# Nanobody designs against an Arcella Alba-like protein

The target is the DNA/RNA-binding protein Alba-like domain-containing protein from Arcella intermedia.

Target sequence: MSLFFYVDLATRFLEKGEHTVTLSALGFAITTAVTIAEILKGQDVVKIERIKTSLTTATDQNTQKPKIDIILRKSDNFNTVIEKKKTLAAENKAIREALNAVREKVQERIGKKST

Starting nanobody, numbered sequentially along the chain: EVQLVESGGGLVQAGGSLRLSCVASGIDISRSILAWYRQPPGNERDWVATIGSGFAIYADSVKGRFTVSRDNAKNTLYLQMNSLEPEDTATYYCWDSKREIWGQGTLVTVSS

Predicted complex (target, then binder):
Amino acid sequence: MSLFFYVDLATRFLEKGEHTVTLSALGFAITTAVTIAEILKGQDVVKIERIKTSLTTATDQNTQKPKIDIILRKSDNFNTVIEKKKTLAAENKAIREALNAVREKVQERIGKKST
Amino acid sequence: EVQLVESGGGLVQAGGSLRLSCVASGIDISRSILAWYRQPPGNERDWVATIGSGFAIYADSVKGRFTVSRDNAKNTLYLQMNSLEPEDTATYYCWDSKREIWGQGTLVTVSS
């Protein structure tokens, strides 16, 4: 699954009022968790608050798998970064809505003339 | 037909534990991104946790207390809830990201 899905998910939930988000991963998925954490950190969306590691037992094979928990919190610049993203998204939405309104008015005029 | 059916909700005292199940039919959850959400009474639906292949993301409010897991052989998603608090009172829903479908929900009530 795309890493950017998880990046966007973590960002949206921090924005909606979560103070932290925890990434948990087992085995080969640990690479994915570290990559997501570093992408978010590089965007200045988060700081890595804590990394915890452990071994957990797989119930069906009685074998241990490595596990990572990465606790992410908002960066000092979180609000600035997110507000820039929101402003751009709002401008793009307003432009899209204005274009759609023009298209709908053109459709109505075409429909009336062809009636 | 694709369906998600939650179960395991009920009344529990604060500090208690409960395990929710979400049985999927018509999809193979082994390769799906699945999530748990909850809707407290009179409020909007809030995200709880998301699970992929060996990977999970948790909301701050539940970290360390809740664990999401899945049993691919039973095509079932689980939510283990420990150290329950009255604030955890909600209807809990499972969600499939690929098809964007919801279950019917299961009510969890945590009394003080």
């Amino acid at each position: 699954m795309s890493l950017f899905f998880y990046v966007d998910l973590a960002t949206r939930f921090l924005e909606k009022g979560e103070h932290t988000v925890t990434l948990s991963a087992l085995g080969f998925a640990i690479t994915t968790a570290v990559t997501i954490a570093e992408i978010l950190k590089g965007q200045d969306v988060v700081k890595i608050e804590r990394i915890k590691t452990s071994l957990t037992t797989a119930t069906d094979q009685n074998t241990q798998k490595p596990k990572i928990d990465i606790i992410l919190r908002k960066s000092d610049n979180f609000n600035t970064v997110i507000e820039k993203k929101k402003t751009l998204a709002a401008e793009n939405k307003a432009i899209r809505e204005a274009l759609n309104a023009v298209r709908e008015k053109v459709q109505e005029r075409i429909g009336k003339k062809s009636t | 037909e694709v369906q998600l059916v939650e179960s395991g909700g009920g009344l529990v005292q604060a500090g208690g534990s409960l395990r929710l199940s979400c049985v999927a039919s018509g999809i193979d959850i082994s390769r799906s991104i699945l999530a748990w959400y909850r809707q407290p009474p009179g409020n909007e639906r809030d995200w709880v946790a998301t699970i992929g292949s060996g990977f999970a993301i948790y909301a701050d409010s539940v970290k360390g207390r809740f664990t999401v897991s899945r049993d691919n052989a039973k095509n079932t998603l689980y939510l283990q809830m420990n150290s329950l608090e009255p604030e955890d009172t909600a209807t809990y829903y499972c969600w499939d990201s690929k098809r964007e479908i919801w279950g019917q929900g299961t009510l969890v009530t945590v009394s003080s």

All structures and binding effects here are computed, not measured.

## Design 1

The first replacement is Ile33 to Leu, in the binder's CDR1, where isoleucine rests against target Met1, Phe5 and Tyr6. Following this change, the complex is predicted to be less stable, so the starting nanobody remains the reference. The variant cannot be placed reliably on the target. Leucine is just as hydrophobic, which suggests that the side chain's branching matters.

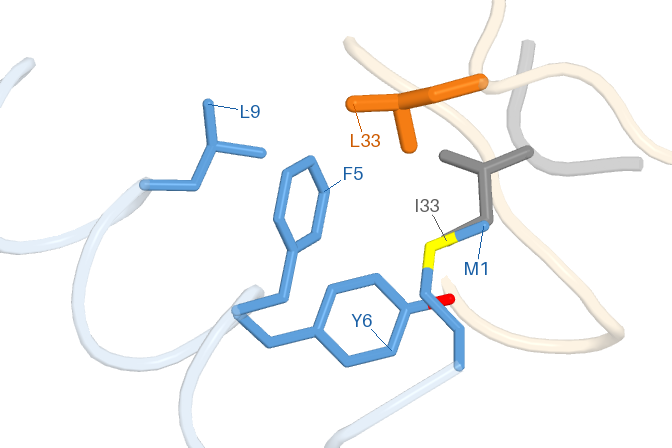
Ile33 to Leu near target Met1, Phe5, Tyr6 and Leu9, with the old side chain gray, the new one orange and target residues blue. These views use one predicted model apiece and draw its polar contacts as dashes; only those that persist from model to model count as bonds in the text.

## Design 2

Binder Ala56 to Met alters a CDR2 residue whose backbone hydrogen-bonds to that of target Ser24, on a strand. The variant is a stronger predicted binder and becomes the reference. Met56 keeps the bond and lies across target Ser24 and Leu26, and this added coverage probably explains the gain. Elsewhere, binder Lys63 reaches target Thr22, while binder Asp60 loses its backbone-to-backbone bond with target Thr20.

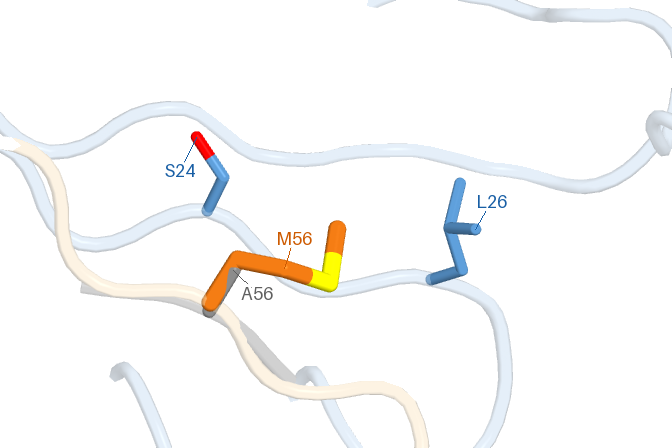
Ala56 to Met beside target Ser24 and Leu26.

## Design 3

This design combines Thr50 to Ser and Phe55 to Trp in CDR2. Thr50 touches target Leu9, and Phe55 sits among target Tyr6, Leu23, Ala33 and Ile36. The pair is expected to weaken binding and is dropped. With no dependable pose, the loss of threonine's methyl group cannot be separated from the bulk of tryptophan.

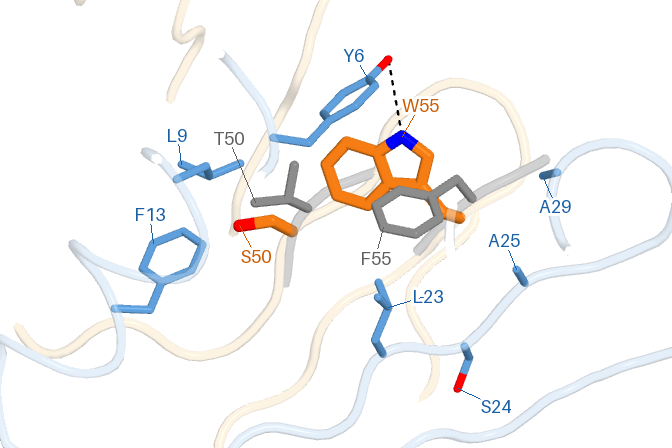
Thr50 to Ser and Phe55 to Trp near target Tyr6, Leu9, Phe13 and Leu23.

## Design 4

The binder takes Ile33 to Arg, Gly54 to Val and Phe55 to Trp. Ile33 and Phe55 flank target Tyr6, and Gly54 makes a backbone hydrogen bond with target Leu26. The prediction is that this variant binds far worse, so the reference stands. Its position on the target is uncertain. Charge against a nonpolar surface and crowding in CDR2 are both plausible causes.

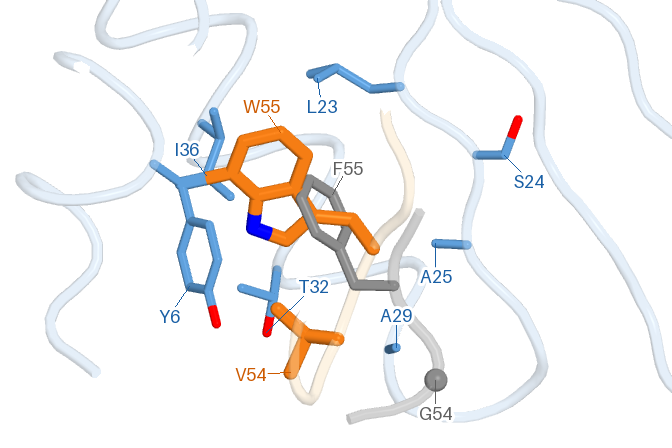
Gly54 to Val and Phe55 to Trp near target Tyr6, Leu23, Ala29 and Ile36.

## Design 5

Binder Ile33 to Met is paired with Ala59 to Tyr. Ile33 covers target Met1, Phe5 and Tyr6, whereas Ala59, in CDR2, only grazes target Glu18. With these replacements, the binder is modelled as holding the target far less firmly, and neither is kept. No trustworthy arrangement emerges to show whether the flexible methionine or the large tyrosine is responsible.

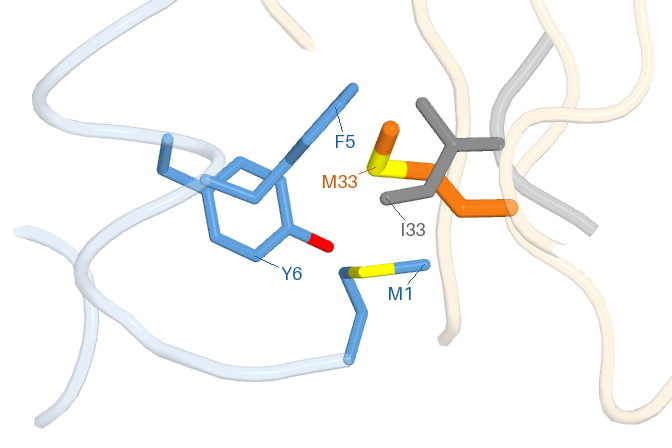
Ile33 to Met near target Met1, Phe5 and Tyr6.

## Design 6

Phe55 to Tyr adds a hydroxyl to the binder ring that contacts target Tyr6, Leu23, Ala33 and Ile36. In this binder, the replacement sharply reduces predicted binding and is set aside. The binding mode is unresolved, but the largely nonpolar pocket probably offers the hydroxyl neither room nor a hydrogen-bond partner.

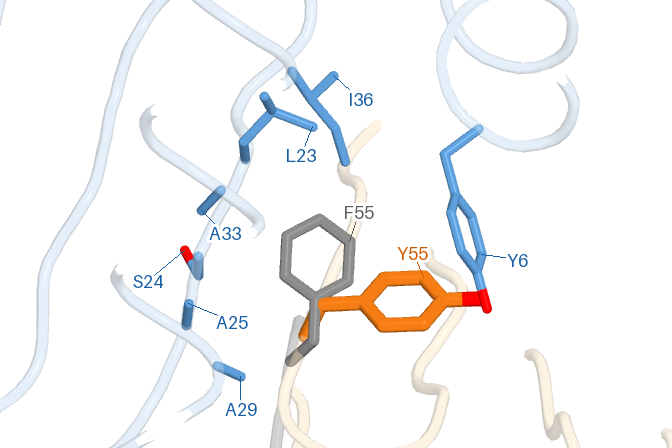
Phe55 to Tyr among target Tyr6, Leu23, Ala33 and Ile36.

## Design 7

Gly54 to Phe and Phe55 to Thr change the binder residue bonded to target Leu26 and its neighbor in the pocket. Following these replacements, the computed complex is much less stable, and the reference is unchanged. No clear pose is found. Threonine may be too small and polar for the pocket, or a ring at 54 may disturb the loop.

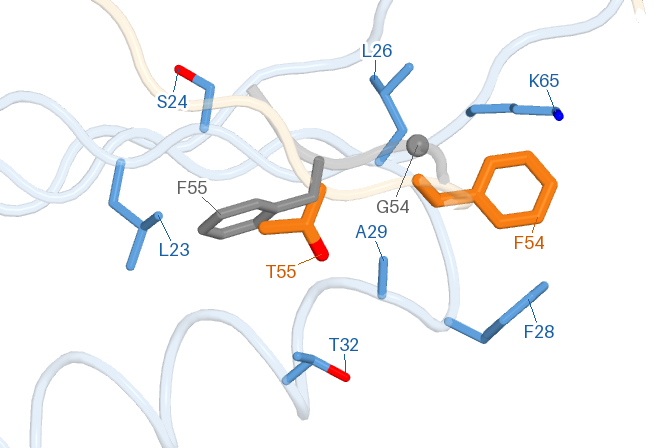
Gly54 to Phe and Phe55 to Thr near target Leu23, Leu26, Phe28 and Ala29.

## Design 8

Binder Ile33 to Phe comes with Ile57 to Glu. Ile33 meets the start of the target chain, and Ile57, in CDR2, leans on target Leu23. This variant is a weaker predicted binder than the reference and goes no further. Its placement is doubtful. Burying a carboxylate beside leucine would be costly, though the larger ring at 33 may also contribute.

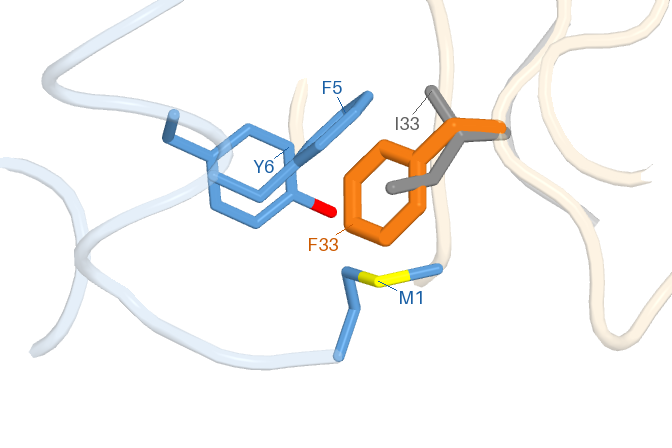
Ile33 to Phe, laid onto the reference's pose, near target Met1, Phe5 and Tyr6.

## Design 9

Binder Ile57 to Met is made alone, at the position touching target Leu23. It is expected to improve binding greatly, and this design becomes the reference. Met57 retains that contact and extends to Leu9, Ala10 and Phe13 on a target helix. The longer, unbranched side chain appears to fill a hydrophobic groove between helix and strand that isoleucine only partly occupies.

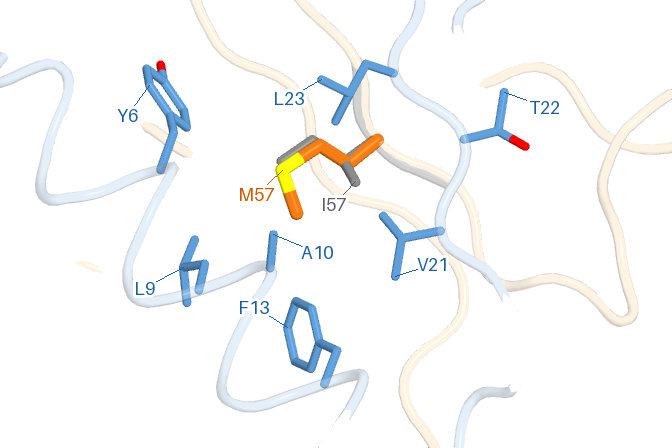
Ile57 to Met among target Leu9, Ala10, Phe13 and Leu23.

## Design 10

Three adjacent binder residues change: Met57 to Thr, Tyr58 to Ser and Ala59 to Arg. Met57 fills the groove, Tyr58 bonds to the backbone of target Thr22 and covers Ser24, and Ala59 brushes target Glu18. This variant comes out as a much poorer predicted binder and is discarded. It has no convincing pose, though shortening both 57 and 58 would plausibly remove considerable packing.

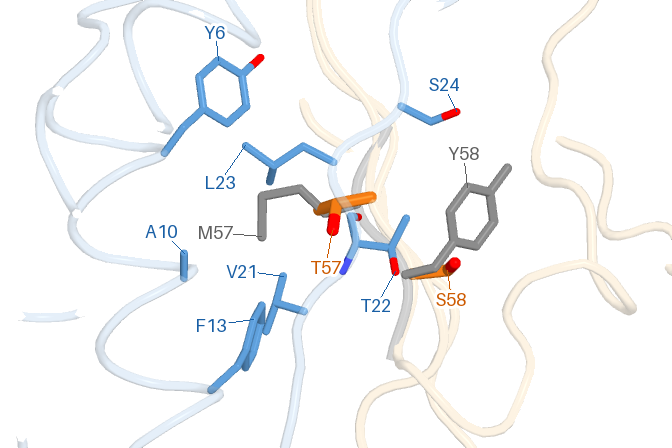
Met57 to Thr and Tyr58 to Ser, laid onto the reference's pose, near target Phe13, Thr22, Leu23 and Ser24.

## Design 11

Binder Thr50 to Ser is now tested alone, where threonine lightly touches target Leu9 and Phe13. With serine, the binder is predicted to hold the target far less firmly, so Thr50 stays. Only a faint contact with target Phe13 remains. So small a change hardly explains the loss; the methyl group may help support the binder's own structure.

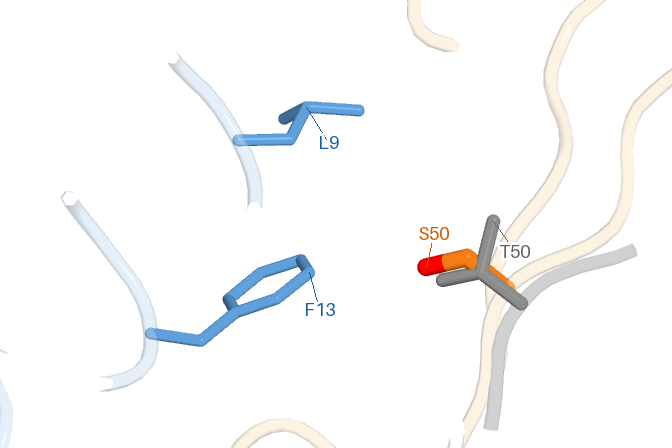
Thr50 to Ser beside target Leu9 and Phe13.

## Design 12

Ile33 to Tyr revisits the binder's contact with target Met1, Phe5 and Tyr6. Here the replacement greatly reduces computed binding and is not retained. Tyr33 keeps target Phe5 and picks up Leu9, but leaves Met1 and Tyr6. Together with the leucine result, this suggests that the site prefers a compact side chain branched close to the backbone.

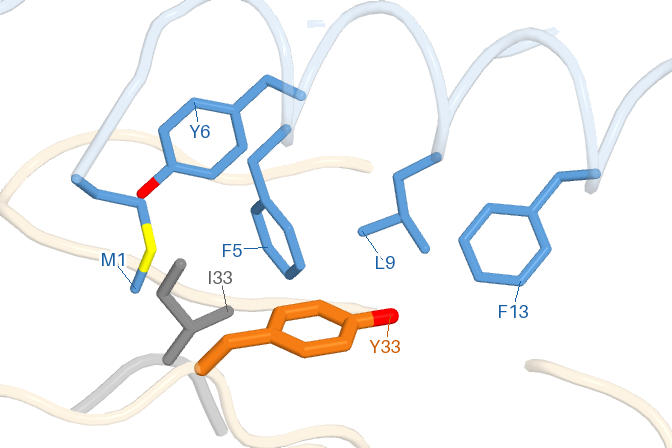
Ile33 to Tyr near target Met1, Phe5, Tyr6 and Leu9.

## Design 13

Binder Phe55 to Leu and Tyr58 to Pro alter the pocket residue and the residue bonded to target Thr22. Following both, the complex is predicted to be less stable, and the reference holds. Leu55 keeps target Tyr6 and Leu23 but misses Ala33 and Ile36. Pro58 touches target Thr22 without the backbone bond, consistent with proline's lack of an amide hydrogen.

Either loss could matter. Binder Asp60 gains bonds to target His19 and Thr20, while binder Trp47 and Met56 lose target Val21 and Leu26, respectively.

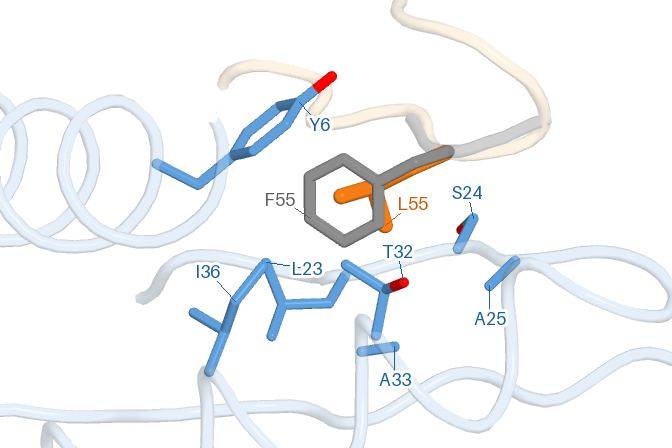
Phe55 to Leu near target Tyr6, Leu23, Ala33 and Ile36.

## Design 14

Binder Phe55 to Ile replaces the ring lodged among target Tyr6, Leu23, Ala33 and Ile36. The variant is predicted to be about as effective a binder as the reference, which keeps Phe55. Ile55 retains target Tyr6 and Ala33, trading Leu23 and Ile36 for Ala29 and Thr32, and binder Met57 adds target Val21. The pocket seems to need a well-fitting hydrophobic group, which need not be aromatic.

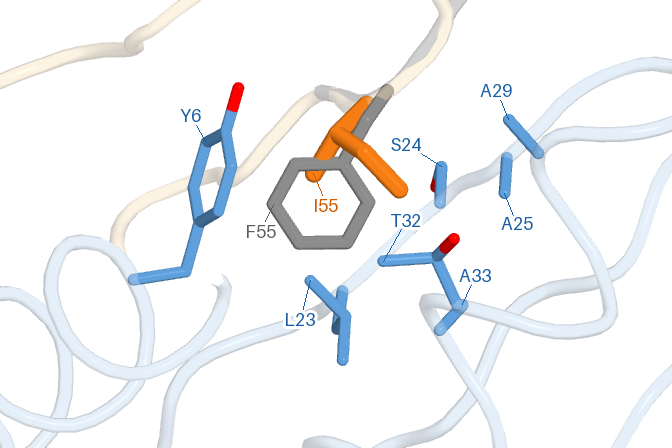
Phe55 to Ile near target Tyr6, Ala29, Thr32 and Ala33.

## Design 15

Ser53 to Gly and Gly54 to Ala shift the glycine along CDR2. Ser53 skims target Tyr6 and Ala29, and Gly54 bonds to the backbone of target Leu26. The pair is expected to improve binding and enters the reference. Ala54 preserves the bond and also presses against target Leu26, which binder Met56 releases. Gly53 makes no lasting contact but may let the loop turn more easily; the two contributions are not separated.

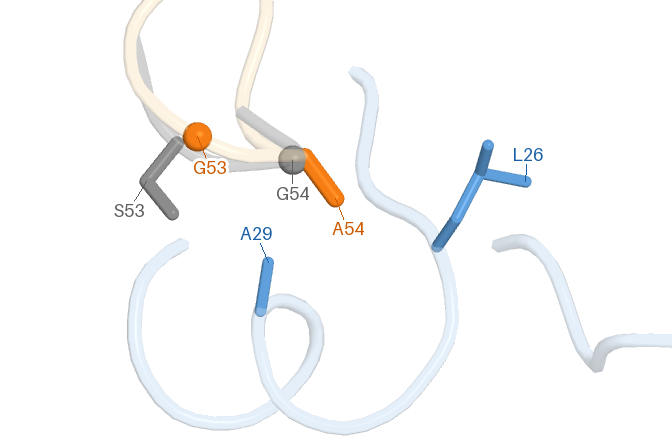
Ser53 to Gly and Gly54 to Ala near target Leu26 and Ala29.

## Design 16

Binder Gly52 to Ala adds a methyl group where CDR2 just reaches target Tyr6. The modelled result is far worse binding, so the reference is unchanged. Ala52 makes fuller contact with target Tyr6, while binder Phe55 loses a contact it has in the reference with target Thr32. With the present neighbors, the methyl may push the loop out of position.

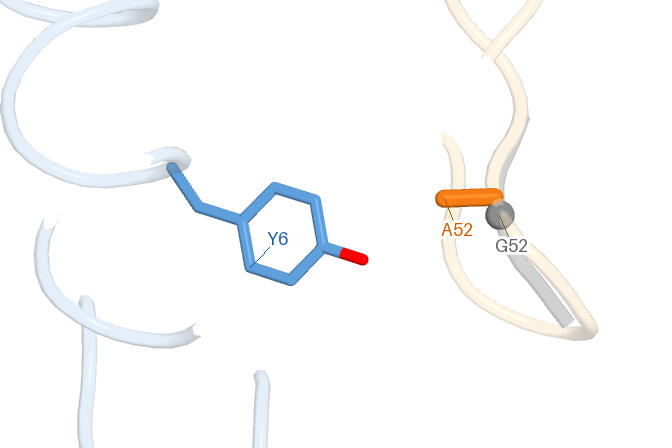
Gly52 to Ala beside target Tyr6.

## Design 17

Binder Ser32 to Val changes a CDR1 residue with no persistent target contact. With valine, the binder is predicted to hold the target about as firmly, and Ser32 stays. Val32 does not engage the target either, so its added hydrophobic surface apparently goes unused.

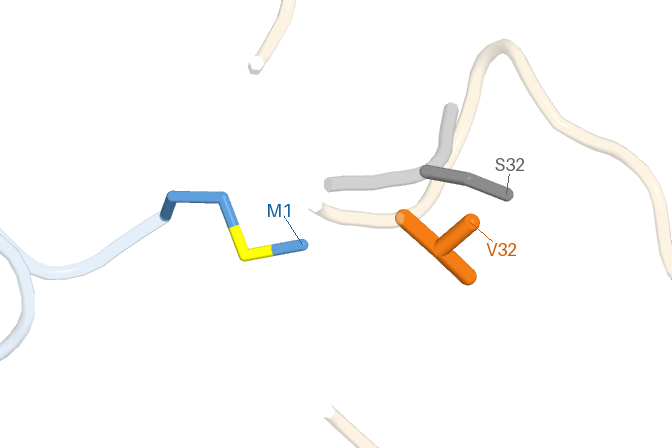
Ser32 to Val near target Met1.

## Design 18

The binder takes Ile33 to Thr, Gly52 to Ala and Phe55 to Ile. All three original residues border target Tyr6, with Ile33 also on Met1 and Phe5, and Phe55 on Leu23, Thr32, Ala33 and Ile36. Together, the replacements boost predicted binding, giving a new reference.

Thr33 keeps only target Phe5. Ala52 now meets target Met1 and Phe5, and its backbone hydrogen-bonds to Tyr6. Ile55 retains phenylalanine's contacts except target Leu23. Binder Ala54 loses its bond to target Leu26, and binder Lys63 gains target Ile71. Since Ala52 alone is unfavorable and Ile55 alone is neutral, the smaller residues at 33 and 55 may make room for the methyl, but no single replacement can be credited.

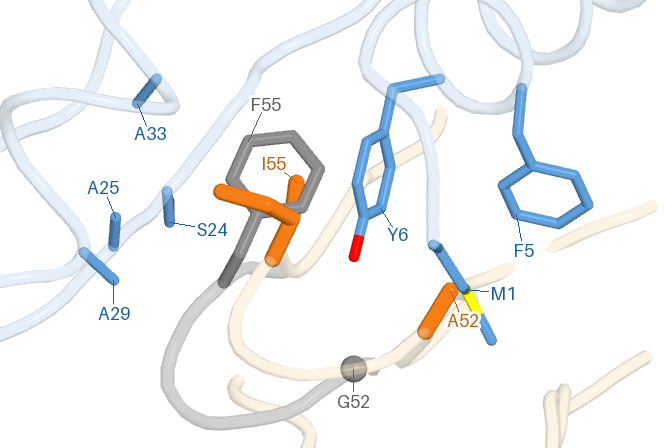
Gly52 to Ala and Phe55 to Ile near target Met1, Phe5, Tyr6 and Ala33.

## Design 19

Binder Tyr58 to Trp enlarges the residue that bonds to target Thr22 and covers Ser24. Following this replacement, the predicted complex is much less stable, and Tyr58 stays. Trp58 keeps the backbone bond but moves its packing from target Ser24 to Thr22, and binder Lys63 loses target Ile71. The larger ring probably fits this face of the strand poorly.

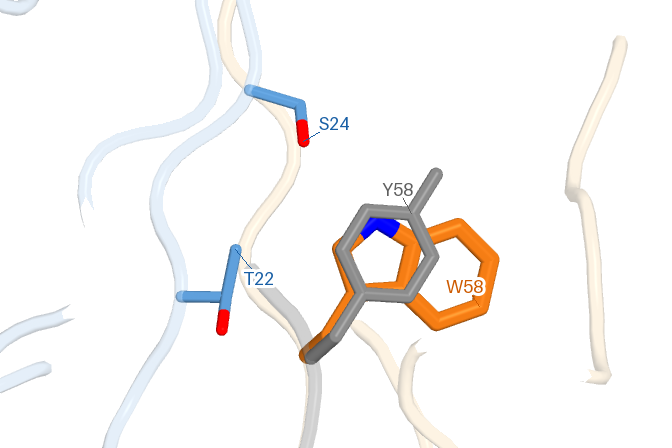
Tyr58 to Trp beside target Thr22 and Ser24.

## What the predictions favor

Design 18 is the best overall, with a confidently modelled interface and far better predicted binding than the start. It carries Ile33 to Thr, Gly52 to Ala, Ser53 to Gly, Gly54 to Ala, Phe55 to Ile, Ala56 to Met and Ile57 to Met.

Final sequence: EVQLVESGGGLVQAGGSLRLSCVASGIDISRSTLAWYRQPPGNERDWVATIAGAIMMYADSVKGRFTVSRDNAKNTLYLQMNSLEPEDTATYYCWDSKREIWGQGTLVTVSS

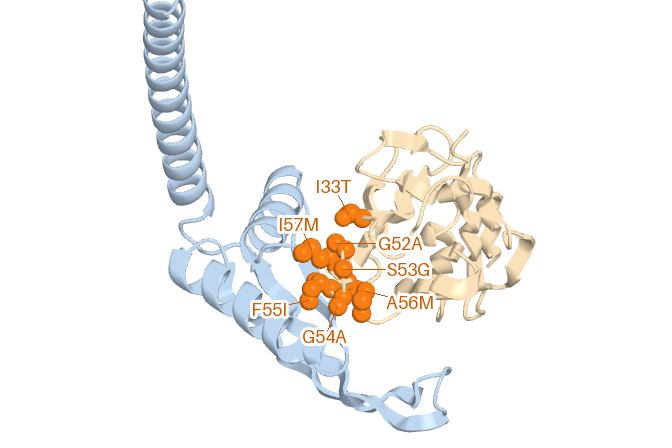
The final complex, with the target pale blue, the binder pale orange and side chains that differ from the start as orange spheres.

The predictions favor a CDR2 that pairs with the target strand, through backbone bonds from binder 56 and 58 to target Ser24 and Thr22, while filling the adjacent hydrophobic surface. Methionine at binder 57 gives the clearest gain, finally spanning target Tyr6, Leu9, Ala10, Val21 and Leu23. Position 55 suits isoleucine or phenylalanine, and methionine at 56 and tyrosine at 58 cover target Ser24. In the framework, binder Trp47 lies against target Phe13 and Val21, and binder Asp60 and Lys63 hydrogen-bond to target Thr20, though none of the three is varied.

Near target Phe5 and Tyr6, the preference is for compact binder residues: isoleucine or threonine at 33, threonine at 50, and glycine or alanine at 52 to 54. Ala52 is favored only alongside Thr33 and Ile55. The single replacements to avoid are leucine or tyrosine at 33, serine at 50, tyrosine at 55 and tryptophan at 58. Charge at 33 or 57, tryptophan at 55 and proline at 58 also look unfavorable, although they are seen only in combinations.